# Tuning a nanobody against a bacterial ATP-binding protein

The target is annotated as an ATP-binding protein from Pseudomonadota, and this sequence may be just one of its domains.

Target: MNIQIADITLHIDESLDAENRARIETAIRAVDGVVSVHAQTDRPHLMIVGYNPEKTSSAAILEAATAQGIHAELIGL

Starting nanobody: QVQLVESGGGLVQAGDSLRLSCAASGRDSSIRASGWFRQALGKEREFVAVIFSSSGDTYYTDSVKGRFTISRDNAKNTVYLQMNSLKPEDTAVYYCARLASGGVTIVIDPNSYDYWGQGTQVTVSS

This is the structural model for those sequences.
Amino acid sequence: MNIQIADITLHIDESLDAENRARIETAIRAVDGVVSVHAQTDRPHLMIVGYNPEKTSSAAILEAATAQGIHAELIGL
Amino acid sequence: QVQLVESGGGLVQAGDSLRLSCAASGRDSSIRASGWFRQALGKEREFVAVIFSSSGDTYYTDSVKGRFTISRDNAKNTVYLQMNSLKPEDTAVYYCARLASGGVTIVIDPNSYDYWGQGTQVTVSS
Repeated sequence: MNIQIADITLHIDESLDAENRARIETAIRAVDGVVSVHAQTDRPHLMIVGYNPEKTSSAAILEAATAQGIHAELIGL
Repeated sequence: QVQLVESGGGLVQAGDSLRLSCAASGRDSSIRASGWFRQALGKEREFVAVIFSSSGDTYYTDSVKGRFTISRDNAKNTVYLQMNSLKPEDTAVYYCARLASGGVTIVIDPNSYDYWGQGTQVTVSS
């Protein structure tokens, strides 16, 4: 079985401090099937999420972020 | 309600540049992103570029990276698409769009966008 890991980039509208960014990242990492969450230092509004598309979806990942009270958009499928 | 009007399209030669403008008027909603899409004859509308309102971050489809630049002038409520090194494959009707608050949002998906312009034709001859 070949499992492909999908990547999706989230754009978060708000300017997050370190505490709130960590809270959002933790919520995304808690989604079953999420493999990685990280941010680019020079792009503080972006989060790059790696996930197993057999276990979860980009919509579920977006919901995990927005459930924390922030506004976000998926870049890509 | 927001009304969007594109301008700047036309007939050009391969290698030429064009700058498209998208002026917005009317009551402004909470706008999260502004994008450009294009539709070639016989094809579905496809994503070209987006600029996010809060961050100014931009994202481009691969075929236009390095050639096209999306930008904005908030004082004029206008979004631009600078198109350099145009190719015949860039021939299409170009639409601007704005994404407001709401549901699941995927910036490359035209169904995520709430407001659309009427379109401007860009034709690039070889």

The site includes the target's strand from Ala72 to Ile75, strand residue His11, and loop residues Asp13, Arg43 and His45. Numbering is sequential along each chain, not an antibody scheme. Every structure and binding effect here is a computed estimate, not a measurement.

Each round is compared with the parent sequence, the best design up to that point.

## Round 1: Asp57→Asn + Tyr59→Asp

With these substitutions, does the binder hold the target any differently?

Result: Yes, its predicted hold weakens.

In the parent's CDR2, Asp57 forms a salt bridge with the target's Arg43, and Tyr59 rests against its Ile75. The variant cannot be placed reliably. Losing the charge pair or putting a charge beside a hydrophobic residue could each be responsible.

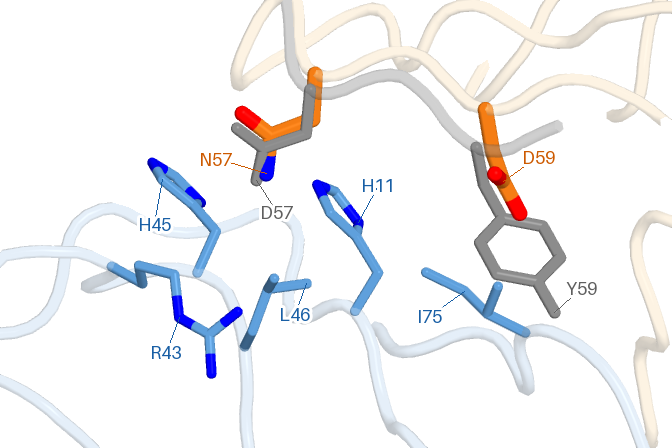
Asp57→Asn + Tyr59→Asp near the target's Arg43 and Ile75, with old side chains gray, new ones orange and target residues blue. These views use one predicted model apiece and draw its polar contacts as dashes; only those that persist from model to model count as bonds in the text.

## Round 2: Val104→Ile

What happens to binding with this substitution?

Result: Predicted binding increases.

Val104, in CDR3, touches the target's helix at Leu62, whereas the longer isoleucine makes no consistent contact. The contacts do not explain the gain. Ile104 joins the parent sequence.

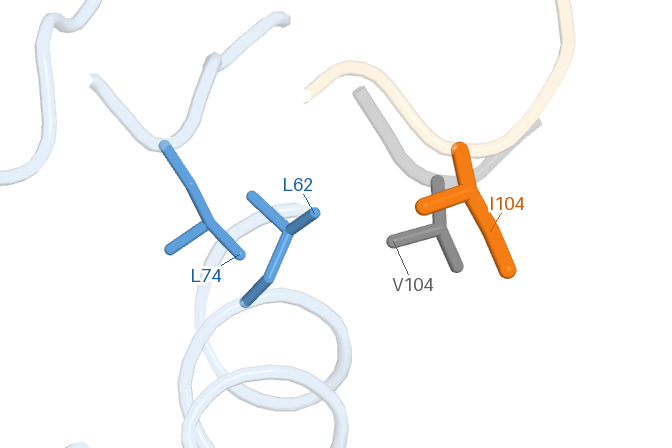
Val104→Ile with the target's Leu62 and Leu74.

## Round 3: Ser55→Thr

Is this variant affinity-enhancing, affinity-reducing or neutral?

Result: Affinity-reducing, as modelled.

In CDR2, threonine keeps serine's hydrogen bond to the target's His11 and its packing against His11 and His45. However, the binder's Asp57 loses its salt bridge, Thr105 loses a hydrogen bond to the target's Ala72, and Ser54 switches from the backbone of the target's Asp13 to its side chain. The extra methyl may nudge the interface out of alignment.

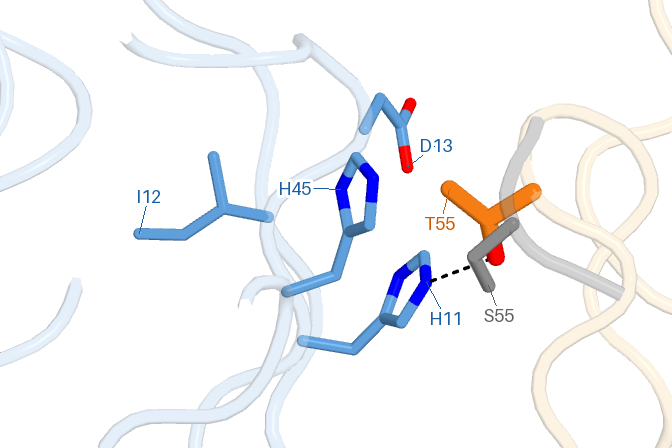
Ser55→Thr with the target's His11, Asp13 and His45.

## Round 4: Arg32→Ile + Phe52→Ile + Thr58→Asn + Val107→Ile

Tighter, looser or the same?

Result: Much looser in the prediction.

The parent's Arg32 (CDR1) forms salt bridges with the target's Asp13 and Glu73, while Phe52 (CDR2) lies against His11, Glu73 and Ile75. Val107 (CDR3) pairs with the backbone of the target's Leu74, and Thr58 only grazes Arg43. No dependable complex emerges, and no single substitution can be blamed.

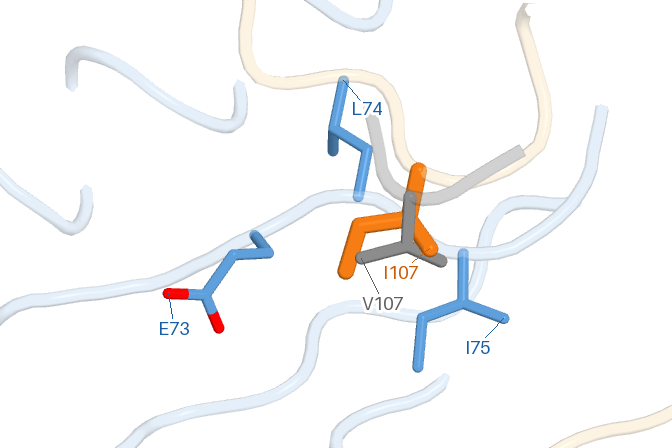
Val107→Ile with the target's Glu73, Leu74 and Ile75.

## Round 5: Ser55→Asn

Does asparagine change the binder's grip?

Result: Yes, the expected grip weakens sharply.

Serine fits against the target's His11 and His45, but with asparagine the binding geometry becomes uncertain. Both replacements are larger than serine, suggesting that space here is tight.

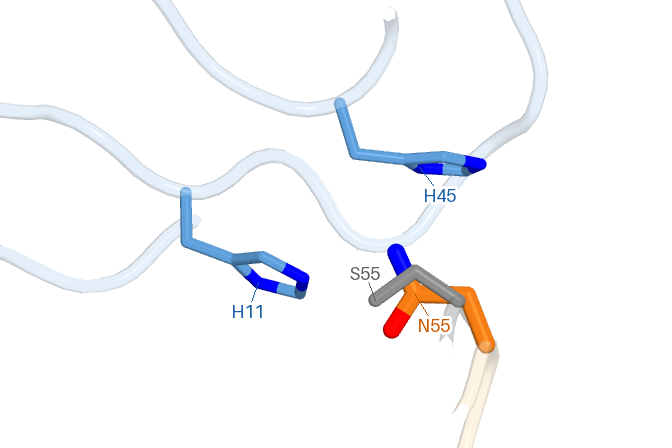
Ser55→Asn with the target's His11 and His45.

## Round 6: Asp57→Ser

What does this do to binding?

Result: Computed binding decreases.

Aspartate pairs with the target's Arg43 and touches His11, while serine merely brushes His11 and His45. This lone substitution suggests that the negative charge matters, consistent with round 1.

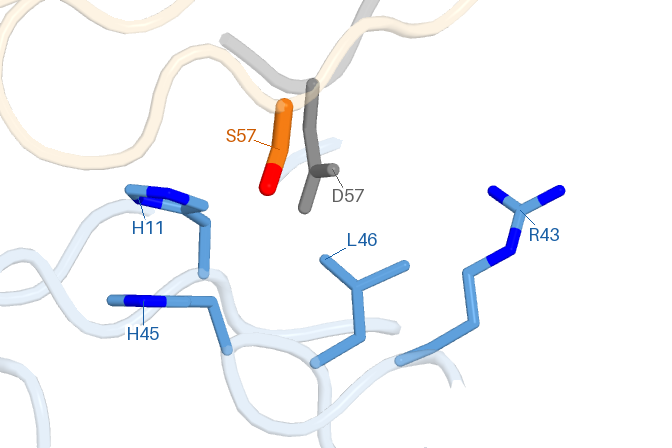
Ser replacing Asp57, with the target's His11, Arg43 and His45.

## Round 7: Phe52→Ile + Ile108→Leu

Does this pair enhance affinity, reduce it or leave it alone?

Result: It greatly reduces predicted affinity.

The parent's Phe52 spans three target residues, and Ile108, in CDR3, touches the target's Gly76. The variant finds no convincing placement. Losing the flat ring is a plausible cause, though the two effects cannot be separated.

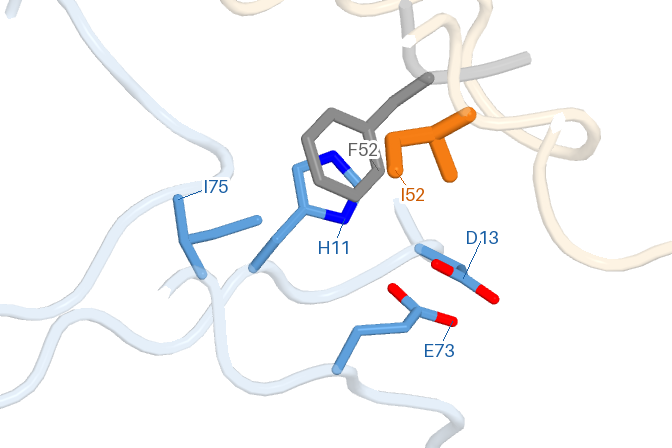
Phe52→Ile with the target's His11, Glu73 and Ile75.

## Round 8: Phe52→Ser

What is the verdict on serine here?

Result: Far looser modelled binding.

This time Phe52 changes alone, and again the complex is unresolved. A small polar side chain probably cannot cover the surface formed by the target's His11, Glu73 and Ile75.

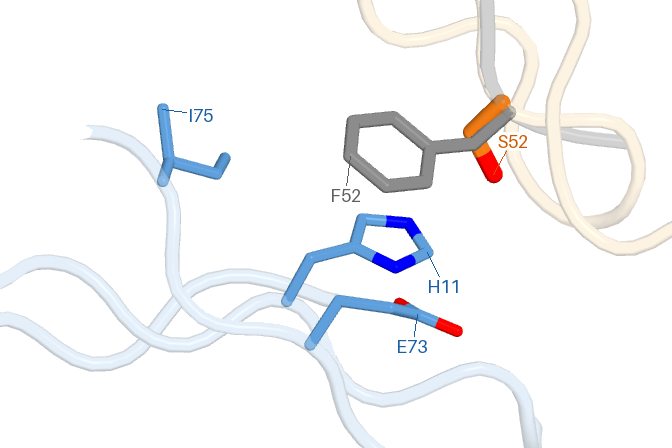
Phe52→Ser with the target's His11, Glu73 and Ile75.

## Round 9: Ile106→Trp + Val107→Leu

Does the binder hold on differently with bulkier CDR3 residues?

Result: Yes, it is predicted to hold less well.

Ile106 touches the target's Leu74, and tryptophan also reaches Ile8, Ile75 and Gly76. Leu107 keeps valine's backbone bond to Leu74 but loses Ile75, and the binder's Thr105 loses its bond to the target's Ala72. Wider contact need not mean a better fit.

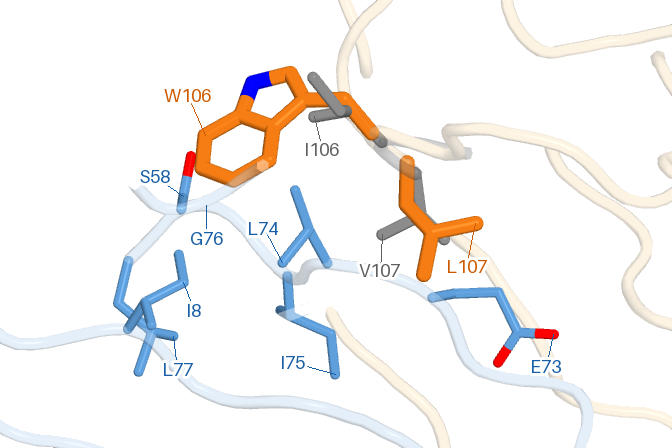
Ile106→Trp + Val107→Leu with the target's Ile8 and Glu73 through Leu77.

## Round 10: Tyr59→His + Thr105→Ser

How does binding respond?

Result: Expected binding increases.

His59 preserves tyrosine's ring contact with the target's Ile75. In CDR3, Ser105 keeps the packing against Glu73 and the backbone bond to Leu74, but drops threonine's bond to Ala72. Nothing in these contacts accounts for the improvement. Both substitutions enter the parent sequence.

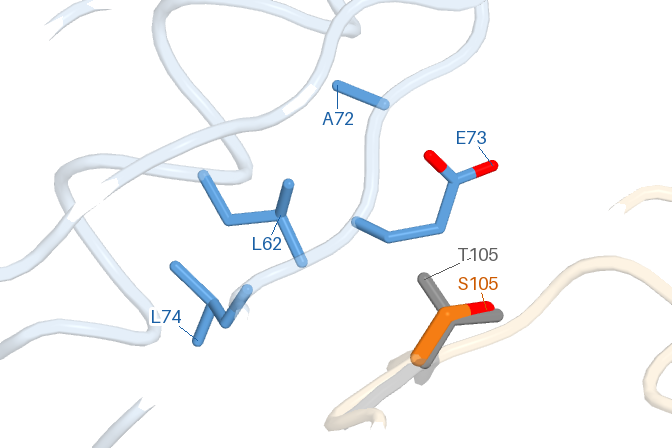
Thr105→Ser with the target's Ala72, Glu73 and Leu74.

## Round 11: Phe52→Pro

Enhancing, reducing or neutral for affinity?

Result: Strongly reducing, by prediction.

Of phenylalanine's three target partners, proline retains only His11. The binder shifts, with Val107 leaving the target's Glu73 and Ile108 leaving Gly76. The aromatic ring seems to help seat CDR3 as well.

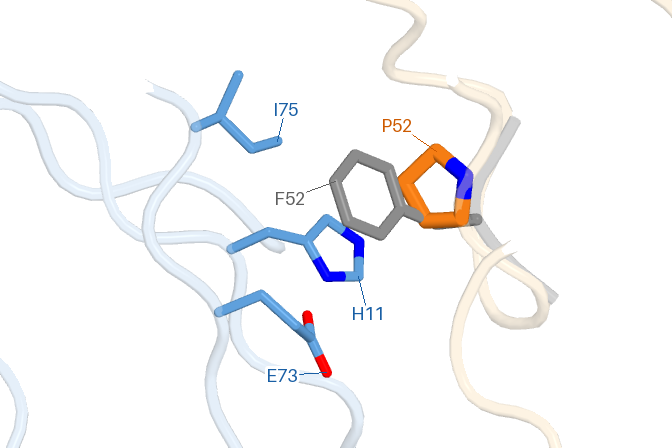
Phe52→Pro with the target's His11, Glu73 and Ile75.

## Round 12: Ser53→Trp + Gly56→Asp + Ser101→Gly + Ile108→Ser

Is binding tighter, looser or unchanged?

Result: Tighter, as computed.

Binder positions 53 and 56 (CDR2) and 101 (CDR3) make no lasting target contact before or after. Ile108 lies against the target's Gly76 and Leu77, whereas serine just skims Leu77. The binder's Val107 trades packing against Glu73 for Leu74. The source of the gain is unclear, and all four substitutions carry forward.

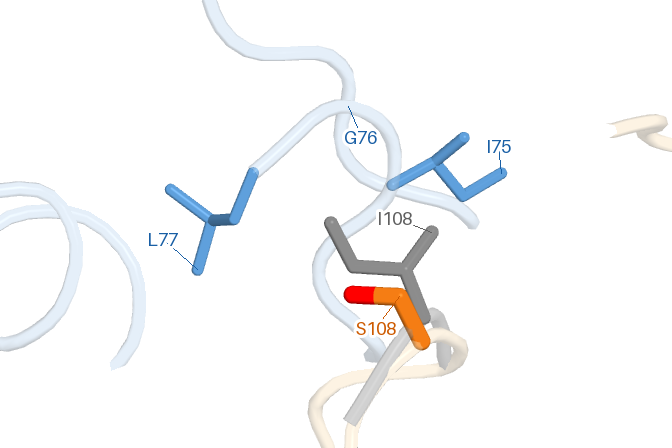
Ile108→Ser with the target's Gly76 and Leu77.

## Round 13: Ser54→Asp

Does aspartate alter the binder's hold?

Result: Yes, the modelled hold is much weaker.

Ser54, in CDR2, sits against the target's Asp13 and hydrogen-bonds to its backbone. The variant settles into no trustworthy position, plausibly because two negative charges now meet.

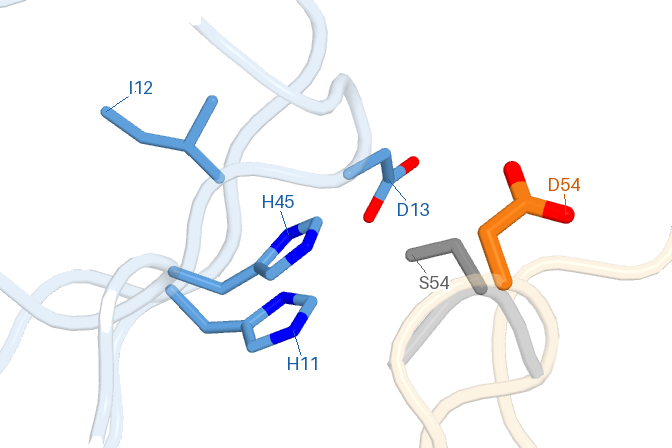
Ser54→Asp with the target's His11, Ile12 and Asp13.

## Round 14: Arg32→Ser + Phe52→Leu + Ser54→Gly + Ile106→Trp

What happens to binding when these are combined?

Result: Predicted binding drops steeply.

The set removes the side chains that meet the target's Asp13, replaces the ring over Ile75, and enlarges the residue touching Leu74 and Leu77. No reliable arrangement appears, and the individual contributions are unknown.

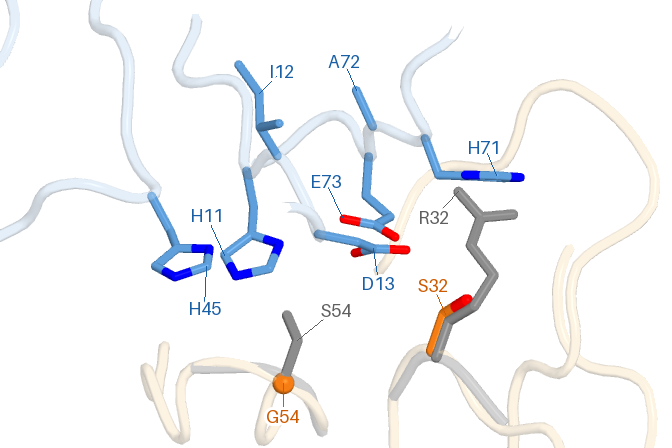
Arg32→Ser + Ser54→Gly near the target's Asp13 and Glu73, with the variant laid onto the earlier design's pose.

## Round 15: Arg32→Leu

How should we classify this variant's effect on affinity?

Result: A large expected reduction.

Arginine bridges the target's Asp13 and Glu73 and hydrogen-bonds to the Ala72 backbone. Leucine can do neither, and the binder docks differently, with Leu32 against the target's Ile5 and Asp7. Arg32 appears to anchor the orientation.

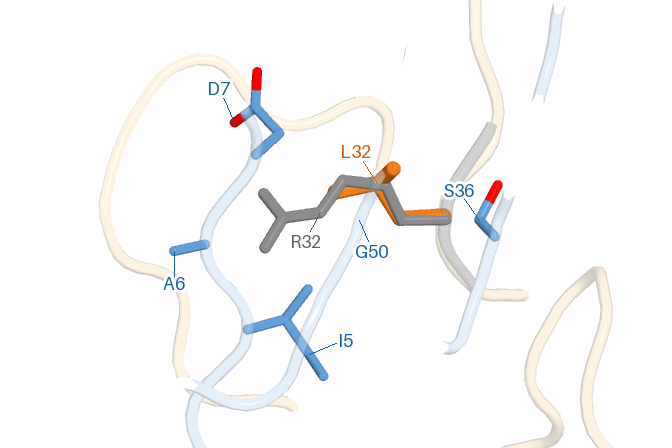
Arg32→Leu near the target's Ile5 and Asp7, with the old binder laid onto the new pose.

## Round 16: Arg32→Lys + Asp57→Thr

Tighter, looser or no different?

Result: Looser, the prediction says.

Lys32 stays positive but only grazes the target's Glu73. Thr57 keeps aspartate's packing against His11 and Leu46 but loses the Arg43 salt bridge. New contacts, from the binder's Thr58 backbone to Arg43 and Ile104 to Leu62, apparently cannot offset the lost charge pairs.

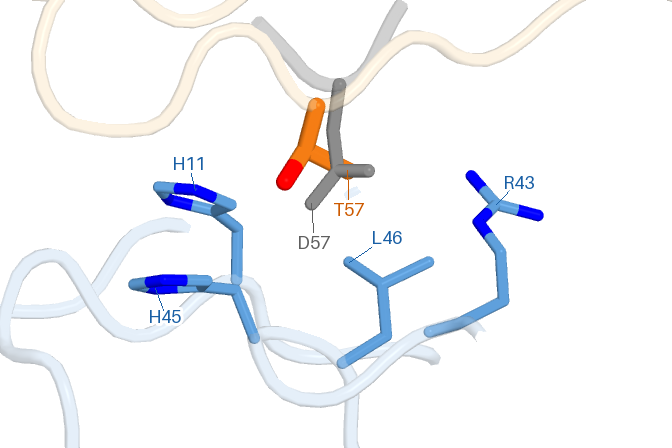
Asp57→Thr with the target's His11, Arg43 and Leu46.

## Round 17: Arg32→Lys + Val107→Ile

Does this pair change how the binder holds on?

Result: Yes, its computed hold loosens.

Lysine again forms no salt bridges, only brushing the target's Asp13, His71 and Glu73. Ile107 keeps the backbone bond but packs against Glu73 instead of Leu74 and Ile75. Arginine's forked tip may matter beyond its charge, although lysine is never tested alone.

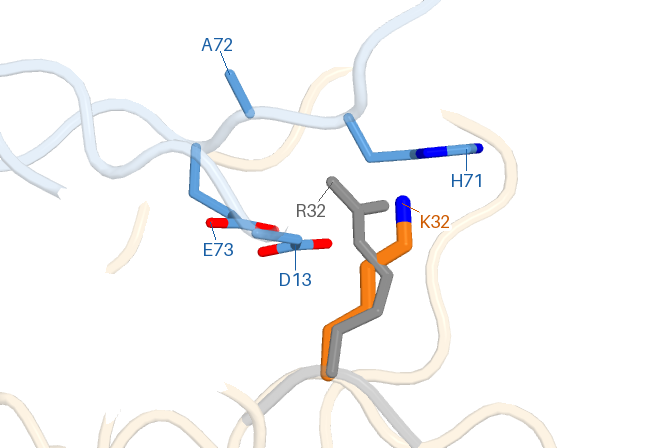
Arg32→Lys with the target's Asp13, His71 and Glu73.

## The resulting design

The best design comes from round 12 and carries Ser53→Trp + Gly56→Asp + Tyr59→His + Ser101→Gly + Val104→Ile + Thr105→Ser + Ile108→Ser. It is predicted to bind far better than the start, with moderate confidence in its interface.

Final sequence: QVQLVESGGGLVQAGDSLRLSCAASGRDSSIRASGWFRQALGKEREFVAVIFWSSDDTHYTDSVKGRFTISRDNAKNTVYLQMNSLKPEDTAVYYCARLAGGGISIVSDPNSYDYWGQGTQVTVSS

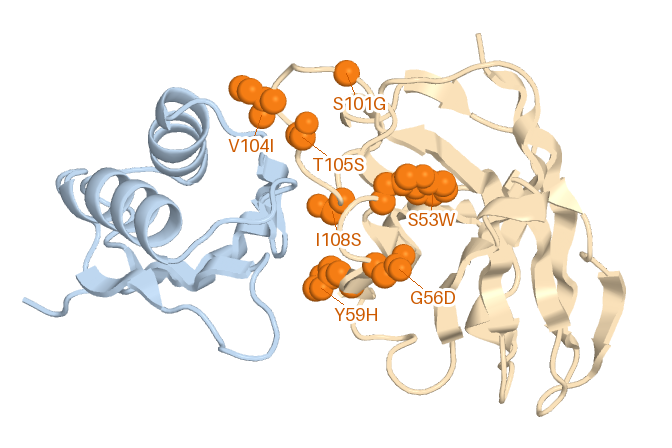
The final complex, with the target pale blue, the binder pale orange and side chains that differ from the start as orange spheres.

## What this target wants

The predictions favor arginine at binder position 32, between the target's Asp13 and Glu73, and phenylalanine at 52, across His11, Glu73 and Ile75. They prefer small, hydrogen-bonding serines at 54 and 55, and aspartate at 57 facing the target's Arg43. At 59, histidine or tyrosine supplies a ring against Ile75.

In CDR3, the favored designs pair the backbones of 105 and 107 with the target's Leu74 and keep modest hydrophobic side chains, Ile106 and Val107. The gains come from changes outside the charge pairs and central ring, for reasons the contacts leave open.

The models argue against replacing Arg32, Phe52 or Asp57, putting negative charge at 54, or enlarging 55. Extra bulk at 106 and 107 also looks unfavorable, though it is only tried in combinations.